Student: How does a nanobody grip a mostly helical surface where leucines and alanines lie among charged side chains? It has to cover the greasy parts without stranding polar groups away from water. Our target is a 2'-5' RNA ligase family protein from Sphingosinicellaceae.

Its sequence is: MTDTATPSATDHRPLILTAQLDRTAAARFEALRRAHFPPERNIVPAHVTLFHQLPGSTLDAVVAHLLAVARAQPVLMADVAPPRSLGNGVAFDLRCPELTTLHADLAAHWAGLTIAQDHGRLRPHVTVQNKVSAATAAATLQLLAADFMPWRVQVTGVTLWRYLGGPWQHIRDIGFRAPRR

The starting nanobody is: EVQLVESGGGLVQPGGSLRLSCAASGRTDSVTIMAWYRQAPGKGRELVAGITKRGKIFYADSVKGRFTISRDNAKNTLYLQMNSLRPEDTAVYYCVAITPLGFGRLRRPDGEFFYWGQGTLVTVSS

Computed backbone of the complex, before any changes:
């Protein structure tokens, strides 16, 4: 579970940035994760990682930049692809070129602050199972792929977290611009 | 809004058999997969067997050849015939109903698509 300890400007523990999905999509992926992720290893919510690590001391600057970006960023639509194997787990890719573009722009803005894992083209996904046997993952994949129908979800913003050595401390939800009614 | 009630668990010796039943009620028209999961003490849940609305059947490797899943559509009931039981089959067995992952717009804002029974205990011990 996410630790809610108060963040500090002098705190050097890394930041994690995730894409925020609409509430219904988030709940579905969370339910899949509860069903399939080993419970003793399931210590963070279902998530779509944009950046695995940003320097913890840059929190205020990161928040300020994300707020500025989000004011101009409309809510995005992503297509949920069929589930795929991770070998020892299962994930769903999200097809969202605009999110890939947003990631590239953020990576350029934060050049020199990101780790190698966050370099390169984003492949957004939600992991619903990992750290199981290959046989267990294969059975889960067969189940989830049966009668799969593509559907669309909204990417409604980003969420910033502090990595606490296992659990994540929630820092901030930053919403994208809602569609004009 | 799917209710699931399991029955048929109990204590059995190794090599024995049990038949689990799961009666489904409520709004079952959107359910596309029914499955049995199990949770052994100190372990996570794992898929045991599943059956789609169209009749495609899946088994975990550990139970293939020993367990048979079946469905009675007239009674809206899922079965698991468990033969040649082993101590490692000891677990709480859950009946699960799953709505389509990619079925158009979600029917509920809360996103519920897994419906779980309360479970039935199977103990395999001499």
């Amino acid at each position: 579970m996410t630790d809610t300890a108060t963040p500090s400007a002098t705190d050097h523990r890394p930041l994690i940035l995730t894409a925020q999905l609409d509430r219904t999509a988030a709940a579905r992926f969370e339910a899949l994760r509860r069903a399939h992720f080993p419970p003793e290893r399931n210590i963070v919510p279902a998530h779509v990682t944009l950046f695995h690590q940003l320097p913890g001391s840059t929190l205020d600057a990161v928040v300020a930049h994300l707020l500025a970006v989000a004011r101009a960023q409309p809510v995005l639509m992503a297509d949920v692809a069929p589930p795929r194997s991770l070998g020892n787990g299962v994930a769903f890719d999200l097809r969202c070129p605009e999110l890939t573009t947003l990631h590239a722009d953020l990576a350029a803005h934060w050049a020199g602050l990101t780790i190698a894992q966050d370099h390169g083209r984003l492949r957004p996904h939600v992991t619903v199972q990992n750290k199981v046997s290959a046989a267990t993952a294969a059975a889960t994949l067969q189940l989830l792929a049966a009668d799969f129908m593509p559907w669309r979800v909204q990417v409604t913003g980003v969420t910033l977290w502090r990595y606490l050595g296992g659990p994540w401390q929630h820092i901030r939800d930053i919403g994208f611009r809602a569609p004009r009614r | 809004e799917v209710q699931l009630v399991e029955s048929g668990g109990g204590l059995v010796q190794p090599g024995g058999s049990l038949r689990l039943s799961c009666a489904a009620s409520g709004r079952t028209d959107s359910v596309t997969i029914m499955a049995w999961y199990r949770q052994a003490p100190g372990k996570g849940r794992e898929l045991v067997a599943g059956i789609t609305k169209r009749g495609k059947i899946f088994y975990a490797d550990s139970v293939k050849g020993r367990f048979t899943i079946s469905r009675d559509n007239a009674k809206n009931t899922l079965y698991l015939q468990m033969n040649s039981l082993r101590p490692e089959d000891t677990a709480v067995y859950y009946c699960v109903a799953i709505t389509p992952l990619g079925f158009g717009r979600l029917r509920r804002p809360d996103g519920e698509f897994f419906y779980w029974g309360q479970g039935t205990l199977v103990t395999v011990s001499s």

Tutor: That nanobody has no reliably predicted binding position, but it is the current lead until something outperforms it. All structures and binding effects here are computed, and none has been checked by experiment. Edits always belong to the binder, and numbering runs sequentially along each chain, without an antibody scheme.

Student: What do Phe58Trp, Gly111Gln and Phe113Glu do in the first round?

Tutor: They are disfavored by the calculation. They enlarge a ring in the CDR2 loop and make CDR3 more polar, but neither design settles on the target, so contacts cannot explain the result.

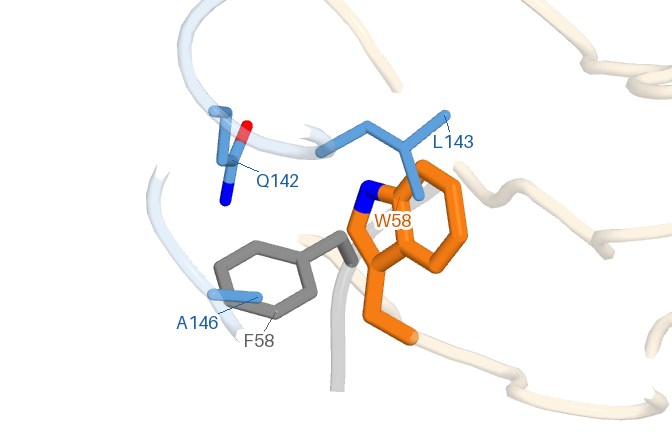
Phe58Trp is shown with target Gln142, Leu143 and Ala146, with the old side chain gray, the new one orange and target residues blue. Here and below, any dashes link polar atoms that lie close in one sampled model; a bond that most other predictions lack is treated as absent in the text.

Student: What about Ile33Ala with Gly102Leu?

Tutor: The pair is predicted to be harmful. CDR1 loses hydrophobic bulk and CDR3 loses a flexible glycine, while the placement stays uncertain.

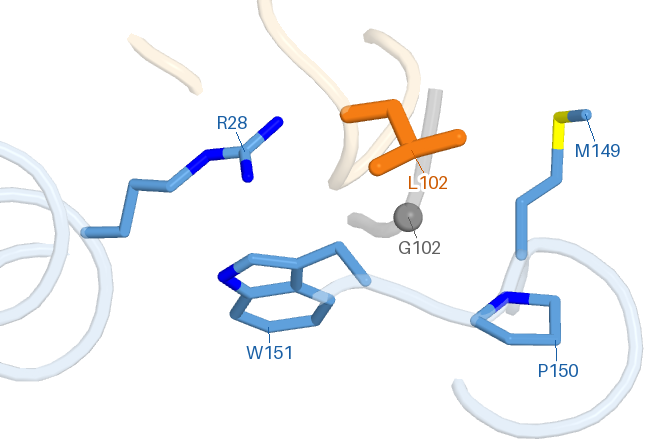
Gly102Leu is shown with target Arg28, Met149, Pro150 and Trp151, with the old binder overlaid on the new pose.

Student: And Arg108Tyr with Phe113Arg?

Tutor: The calculation disfavors them. In effect, a positive charge and an aromatic ring trade places within CDR3, and no dependable interface emerges.

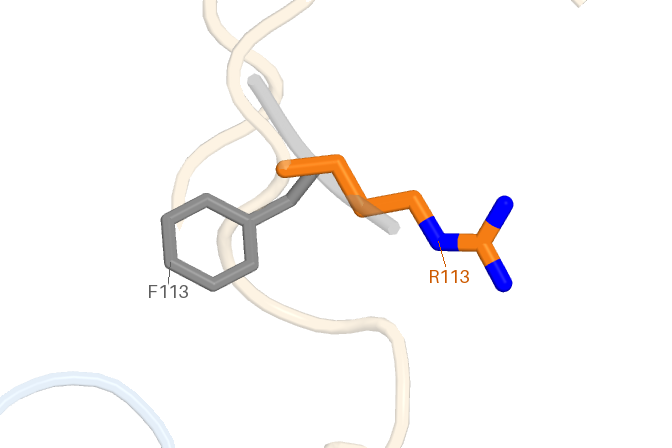
Phe113Arg is shown with the old binder overlaid on the new pose and no target residue near enough to draw.

Student: How do Ile33Trp and Gly104Leu fare?

Tutor: They are predicted to be harmful. Both add hydrophobic bulk without producing a trustworthy placement, and the starting design remains the current lead.

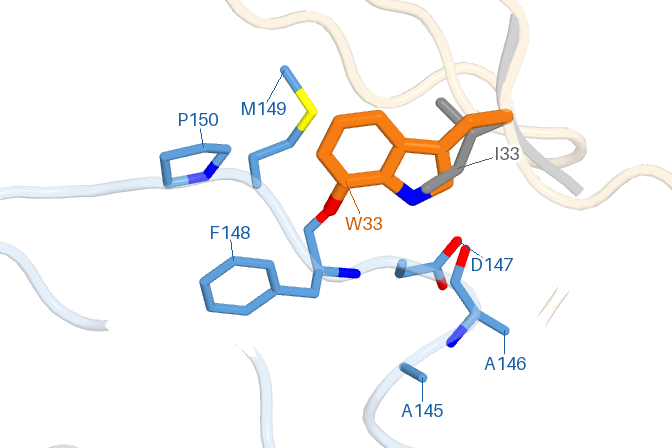
Ile33Trp is shown with target Ala145 through Pro150, with the old binder overlaid on the new pose.

Student: What happens with Thr32Leu, Pro109Ser and Asp110Asn?

Tutor: They are predicted to be harmless, with no real gain. The model does now place the binder: its Ser109 makes a backbone hydrogen bond with target Thr24, its Asn110 hydrogen-bonds to target Arg23, and its Leu32 finds no consistent partner. Such bonds compete with water, which may limit their value. The edits are not kept.

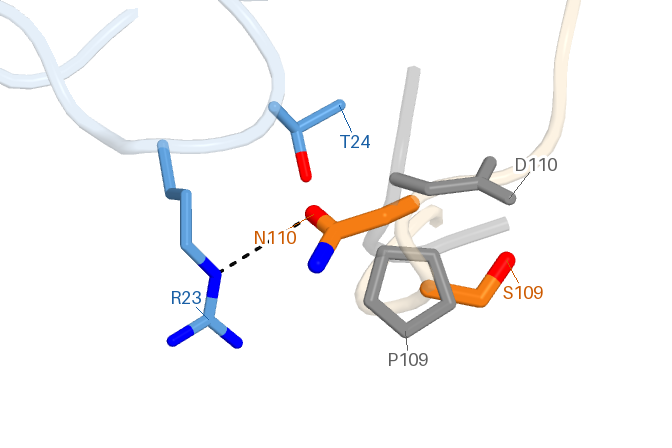
Pro109Ser and Asp110Asn are shown with target Arg23 and Thr24.

Student: What about Phe113Tyr and Phe114Met?

Tutor: They are strongly favored by the calculation, and this design becomes the current lead. In CDR3, Tyr113 lies against Leu32, Ala35 and His36 of a target helix and hydrogen-bonds to that histidine. Binder Met114 covers target Ala35. Alanine's tiny side chain lets a partner approach the helix closely, and flexible methionine may fit there more easily than a rigid ring. Since the edits come together, neither earns the credit alone.

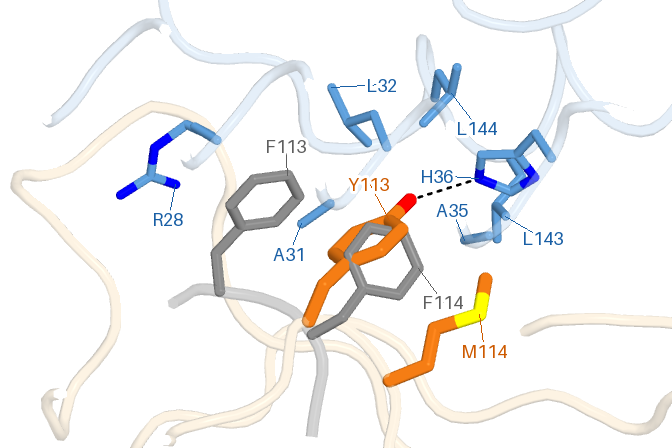
Phe113Tyr and Phe114Met are shown with target residues including Leu32, Ala35 and His36.

Student: What comes of Thr32Val, Tyr113Phe and Met114Phe?

Tutor: They are predicted to be very harmful. Binder Val32 still touches target Asp147 but lacks threonine's hydroxyl and loses the hydrogen bond. Binder Phe113 sits against target Arg28, Ala31 and Leu32, while its neighbor Phe114 takes over the tyrosine's former patch. The framework gains contacts with target His36 and Leu143, but binder Thr52 leaves target Ala146. The lost bond or the rearranged rings could be responsible.

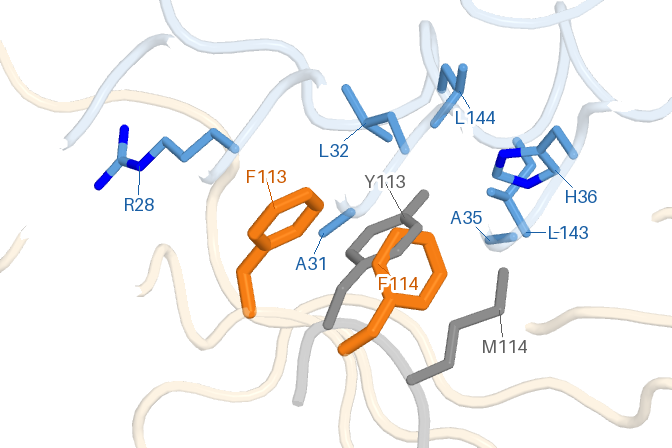
Tyr113Phe and Met114Phe are shown with target residues including Arg28, Leu32, Ala35 and His36.

Student: And Gly104Ala, Arg105Tyr and Tyr113Asp?

Tutor: The calculation strongly disfavors them, and the binder no longer has a reliable position. Its Gly104 and Arg105 have little contact to lose, so suspicion falls on Asp113, a short, charged replacement for a ring that covers target Leu32 and Ala35.

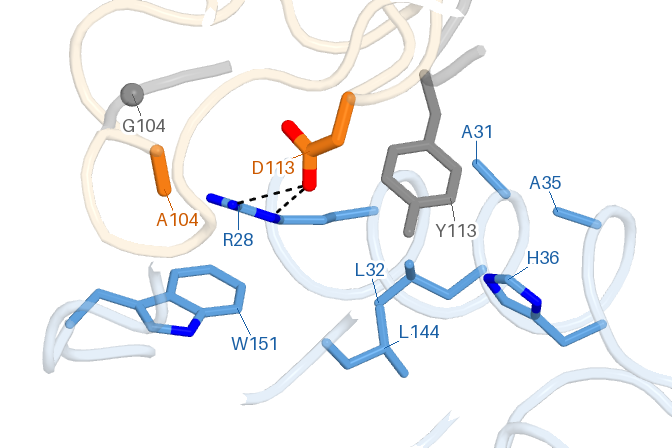
Tyr113Asp and Gly104Ala are shown with target residues including Leu32, His36 and Trp151.

Student: How about Phe58Tyr with Tyr113Asn?

Tutor: This round is predicted to be very harmful, again leaving the placement uncertain. Asparagine is neutral, so losing the ring at binder position 113 may matter even without adding charge. However, binder Phe58 rests on target Gln142, Leu143 and Ala146, where an added hydroxyl could also be costly.

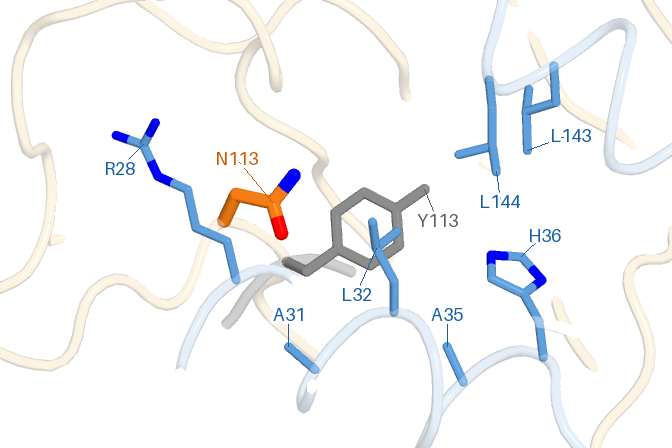
Tyr113Asn is shown with target residues including Leu32, Ala35 and His36.

Student: What do Thr32Leu, Pro100Ile and Gly102Ala do?

Tutor: They are disfavored by the calculation. Binder position 32 trades its hydrogen bond to target Asp147 for a glancing touch, position 100 loses a backbone hydrogen bond to target Arg28, and position 102 loses its faint contacts. The binder's unedited Leu101 also comes away from target Leu32 and Trp151, suggesting that the proline and glycine flanking it help shape the loop.

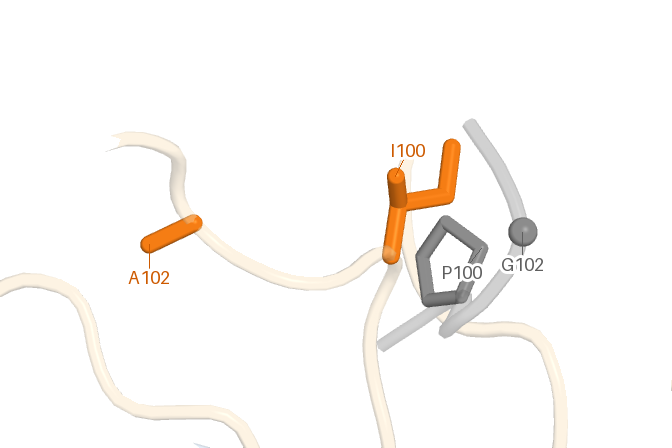
Gly102Ala and Pro100Ile are shown with the old binder overlaid on the new pose and no target residue near enough to draw.

Student: What about Ile98Leu, Gly104Arg and Glu112Asp?

Tutor: They are predicted to be helpful, and all three join the current lead. Binder Leu98 meets target Leu143 just as isoleucine does, binder Arg104 has no stable partner, and binder Asp112 only grazes target Arg28. Meanwhile, packing is lost between binder Phe103 and target Met149, and between binder Tyr113 and target His36, though the latter hydrogen bond survives. These contacts do not explain the gain well.

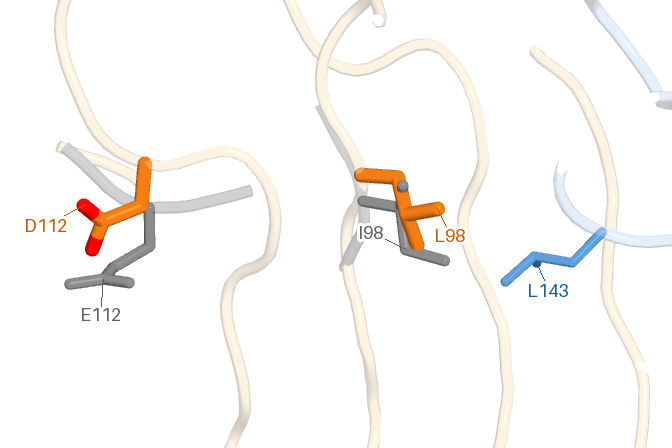
Ile98Leu and Glu112Asp are shown with target Leu143.

Student: How do Phe58Ile and Tyr113Phe fare?

Tutor: The calculation favors them, and both are carried forward. The binder shifts, so its Ile58 keeps target Gln142 and Leu143 but reaches Ala139 in place of Ala146. Its Phe113 lies on target Arg28, Ala31 and Leu32, giving up the bond to target His36. Framework Tyr37 now packs against that histidine and hydrogen-bonds to it, which may compensate. Binder Asp61 also reaches target Ala135, although binder Leu98 loses its packing and binder Pro100 its backbone bond.

Earlier designs with Phe113 all carry Phe114. Here it sits beside methionine, hinting that its value depends on its surroundings.

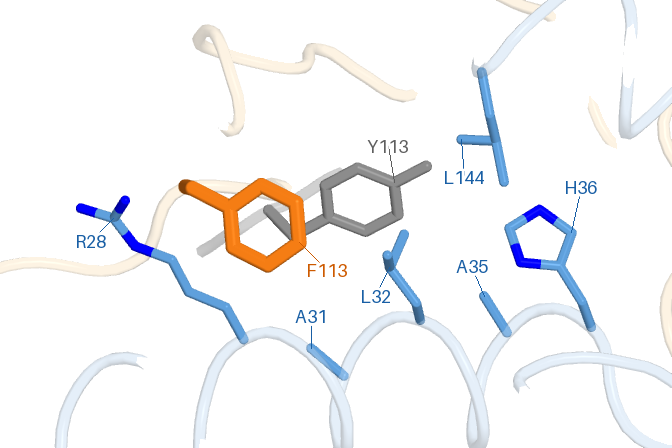
Tyr113Phe is shown with target residues including Arg28, Ala31, Leu32 and His36.

Student: What happens with Ile58Asn, Gly102Ala and Met114Tyr?

Tutor: They are strongly disfavored by the calculation, and no dependable placement remains. A polar amide replaces the isoleucine on target Leu143, a bulky ring replaces the methionine on target Ala35, and CDR3 loses a glycine. Any of these could unsettle the fit.

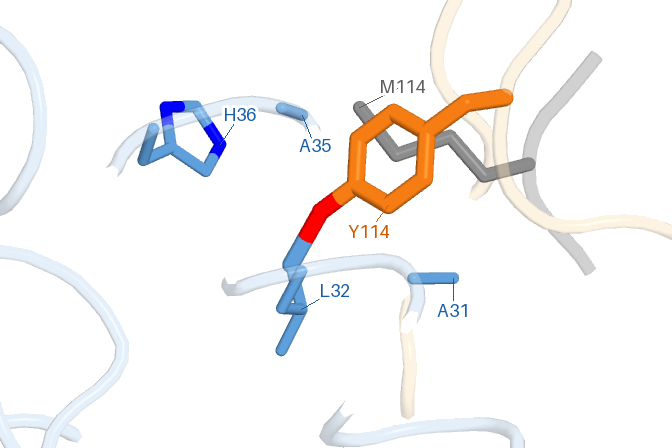
Met114Tyr is shown with target Ala31, Leu32, Ala35 and His36.

Student: And Ile58Leu with Phe103Val?

Tutor: That pair is predicted to be harmful. Binder Leu58 retains target Gln142 and Leu143 but misses Ala139, while binder Val103 brushes target Trp151 where phenylalanine has no steady contact. Isoleucine's branching may suit this helix better, though the lost ring could matter too.

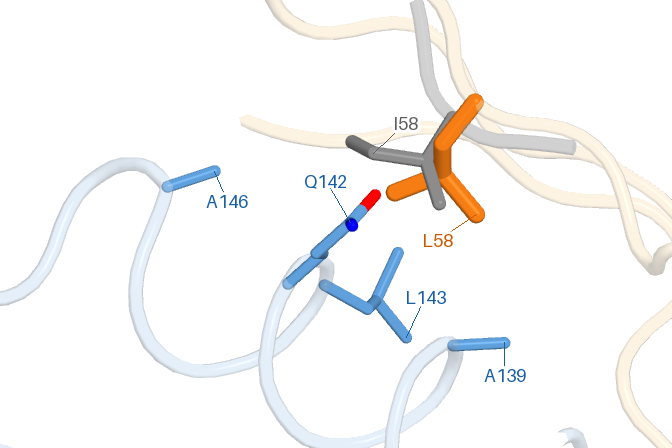
Ile58Leu is shown with target Ala139, Gln142, Leu143 and Ala146.

Student: What comes of Arg54Lys, Ile57Thr and Thr99Phe?

Tutor: They are predicted to be helpful and enter the current lead. Binder Arg54's salt bridge to target Asp147 disappears, and none of the new side chains touches the target consistently. Direct contacts therefore leave the improvement unexplained, although an effect on loop shape is possible.

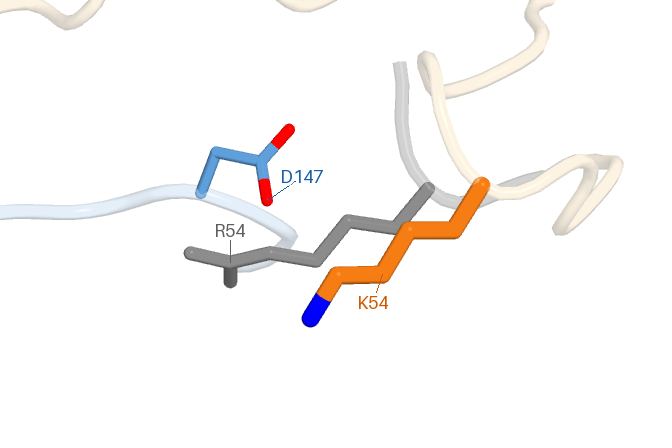
Arg54Lys is shown with target Asp147.

Student: What about Ala35Ile and Pro100Asp?

Tutor: The calculation strongly disfavors them, and the binding position becomes uncertain. The binder's own Ala35 just reaches target Leu143, so isoleucine may crowd that spot. Binder Pro100 rests on target Met149, a nonpolar partner that probably suits aspartate poorly.

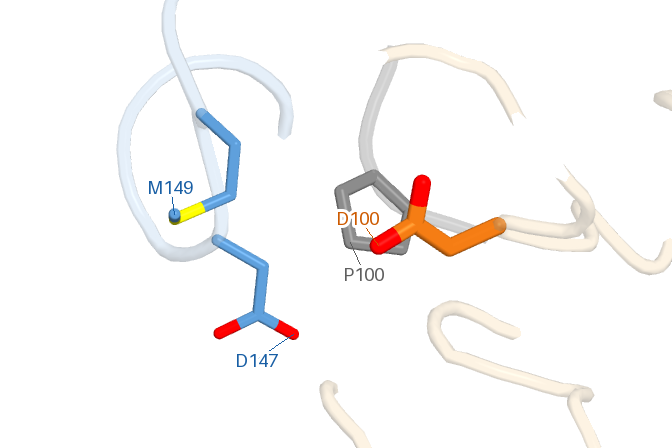
Pro100Asp is shown with target Asp147 and Met149.

Student: How do Thr52Leu and Pro100Tyr fare?

Tutor: They are predicted to be very harmful. Binder Leu52 presses more fully on target Ala146 and Asp147, but binder Tyr100 meets that aspartate instead of target Met149. Binder Thr32, Asp61 and Leu101 lose their packing on target Asp147, Ala135 and Arg28, respectively. The larger side chains may buy local contact at the expense of the overall fit.

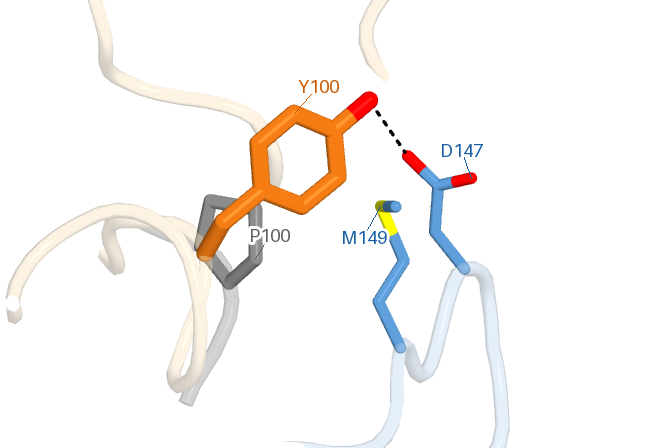
Pro100Tyr is shown with target Asp147 and Met149.

Student: Which design comes out best overall?

Tutor: It is the current lead, which the calculation strongly favors over the start and places with confidence. It carries Arg54Lys, Ile57Thr, Phe58Ile, Ile98Leu, Thr99Phe, Gly104Arg, Glu112Asp and Phe114Met, with position 113 back at phenylalanine.

Its sequence is: EVQLVESGGGLVQPGGSLRLSCAASGRTDSVTIMAWYRQAPGKGRELVAGITKKGKTIYADSVKGRFTISRDNAKNTLYLQMNSLRPEDTAVYYCVALFPLGFRRLRRPDGDFMYWGQGTLVTVSS

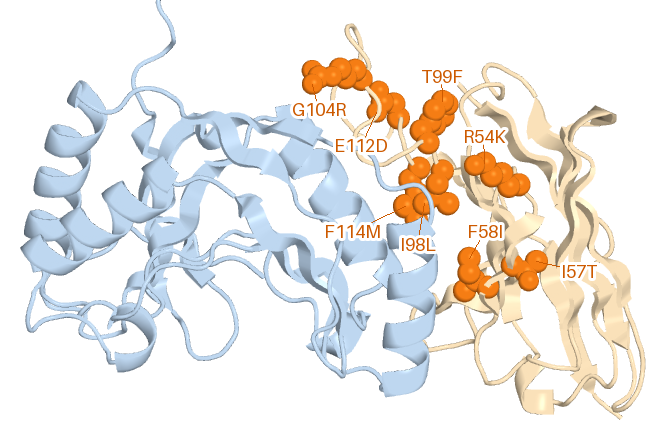
The final complex is shown with the target pale blue, the binder pale orange and side chains that differ from the start as orange spheres.

Student: So what does this target want from a binder?

Tutor: The predictions favor closely fitted nonpolar side chains on two helical patches. On the patch from target Arg28 to His36, they favor an aromatic ring at binder position 113 beside a flexible Met114. Binder Trp116 helps cover target Ala35, and a binder tyrosine, Tyr37 in the best design, gives target His36 a hydrogen bond. On the patch around target Ala139 and Leu143, they favor binder Ile58, accompanied by Ile33 and Leu47.

CDR3 also sets Leu101 against target Arg28, Leu32, Phe92 and Trp151, sets Pro100 against target Met149, and makes backbone hydrogen bonds with that arginine. Binder Thr32 offers a small polar neighbor to target Asp147.

The predictions disfavor designs with charged or small polar residues at binder position 113, rings at 114, asparagine at 58, or replacements for Pro100 and Gly102. Because the edits come in groups, each preference is an inference. Together they suggest judging a side chain by how the whole interface responds, since a new contact can come with losses elsewhere.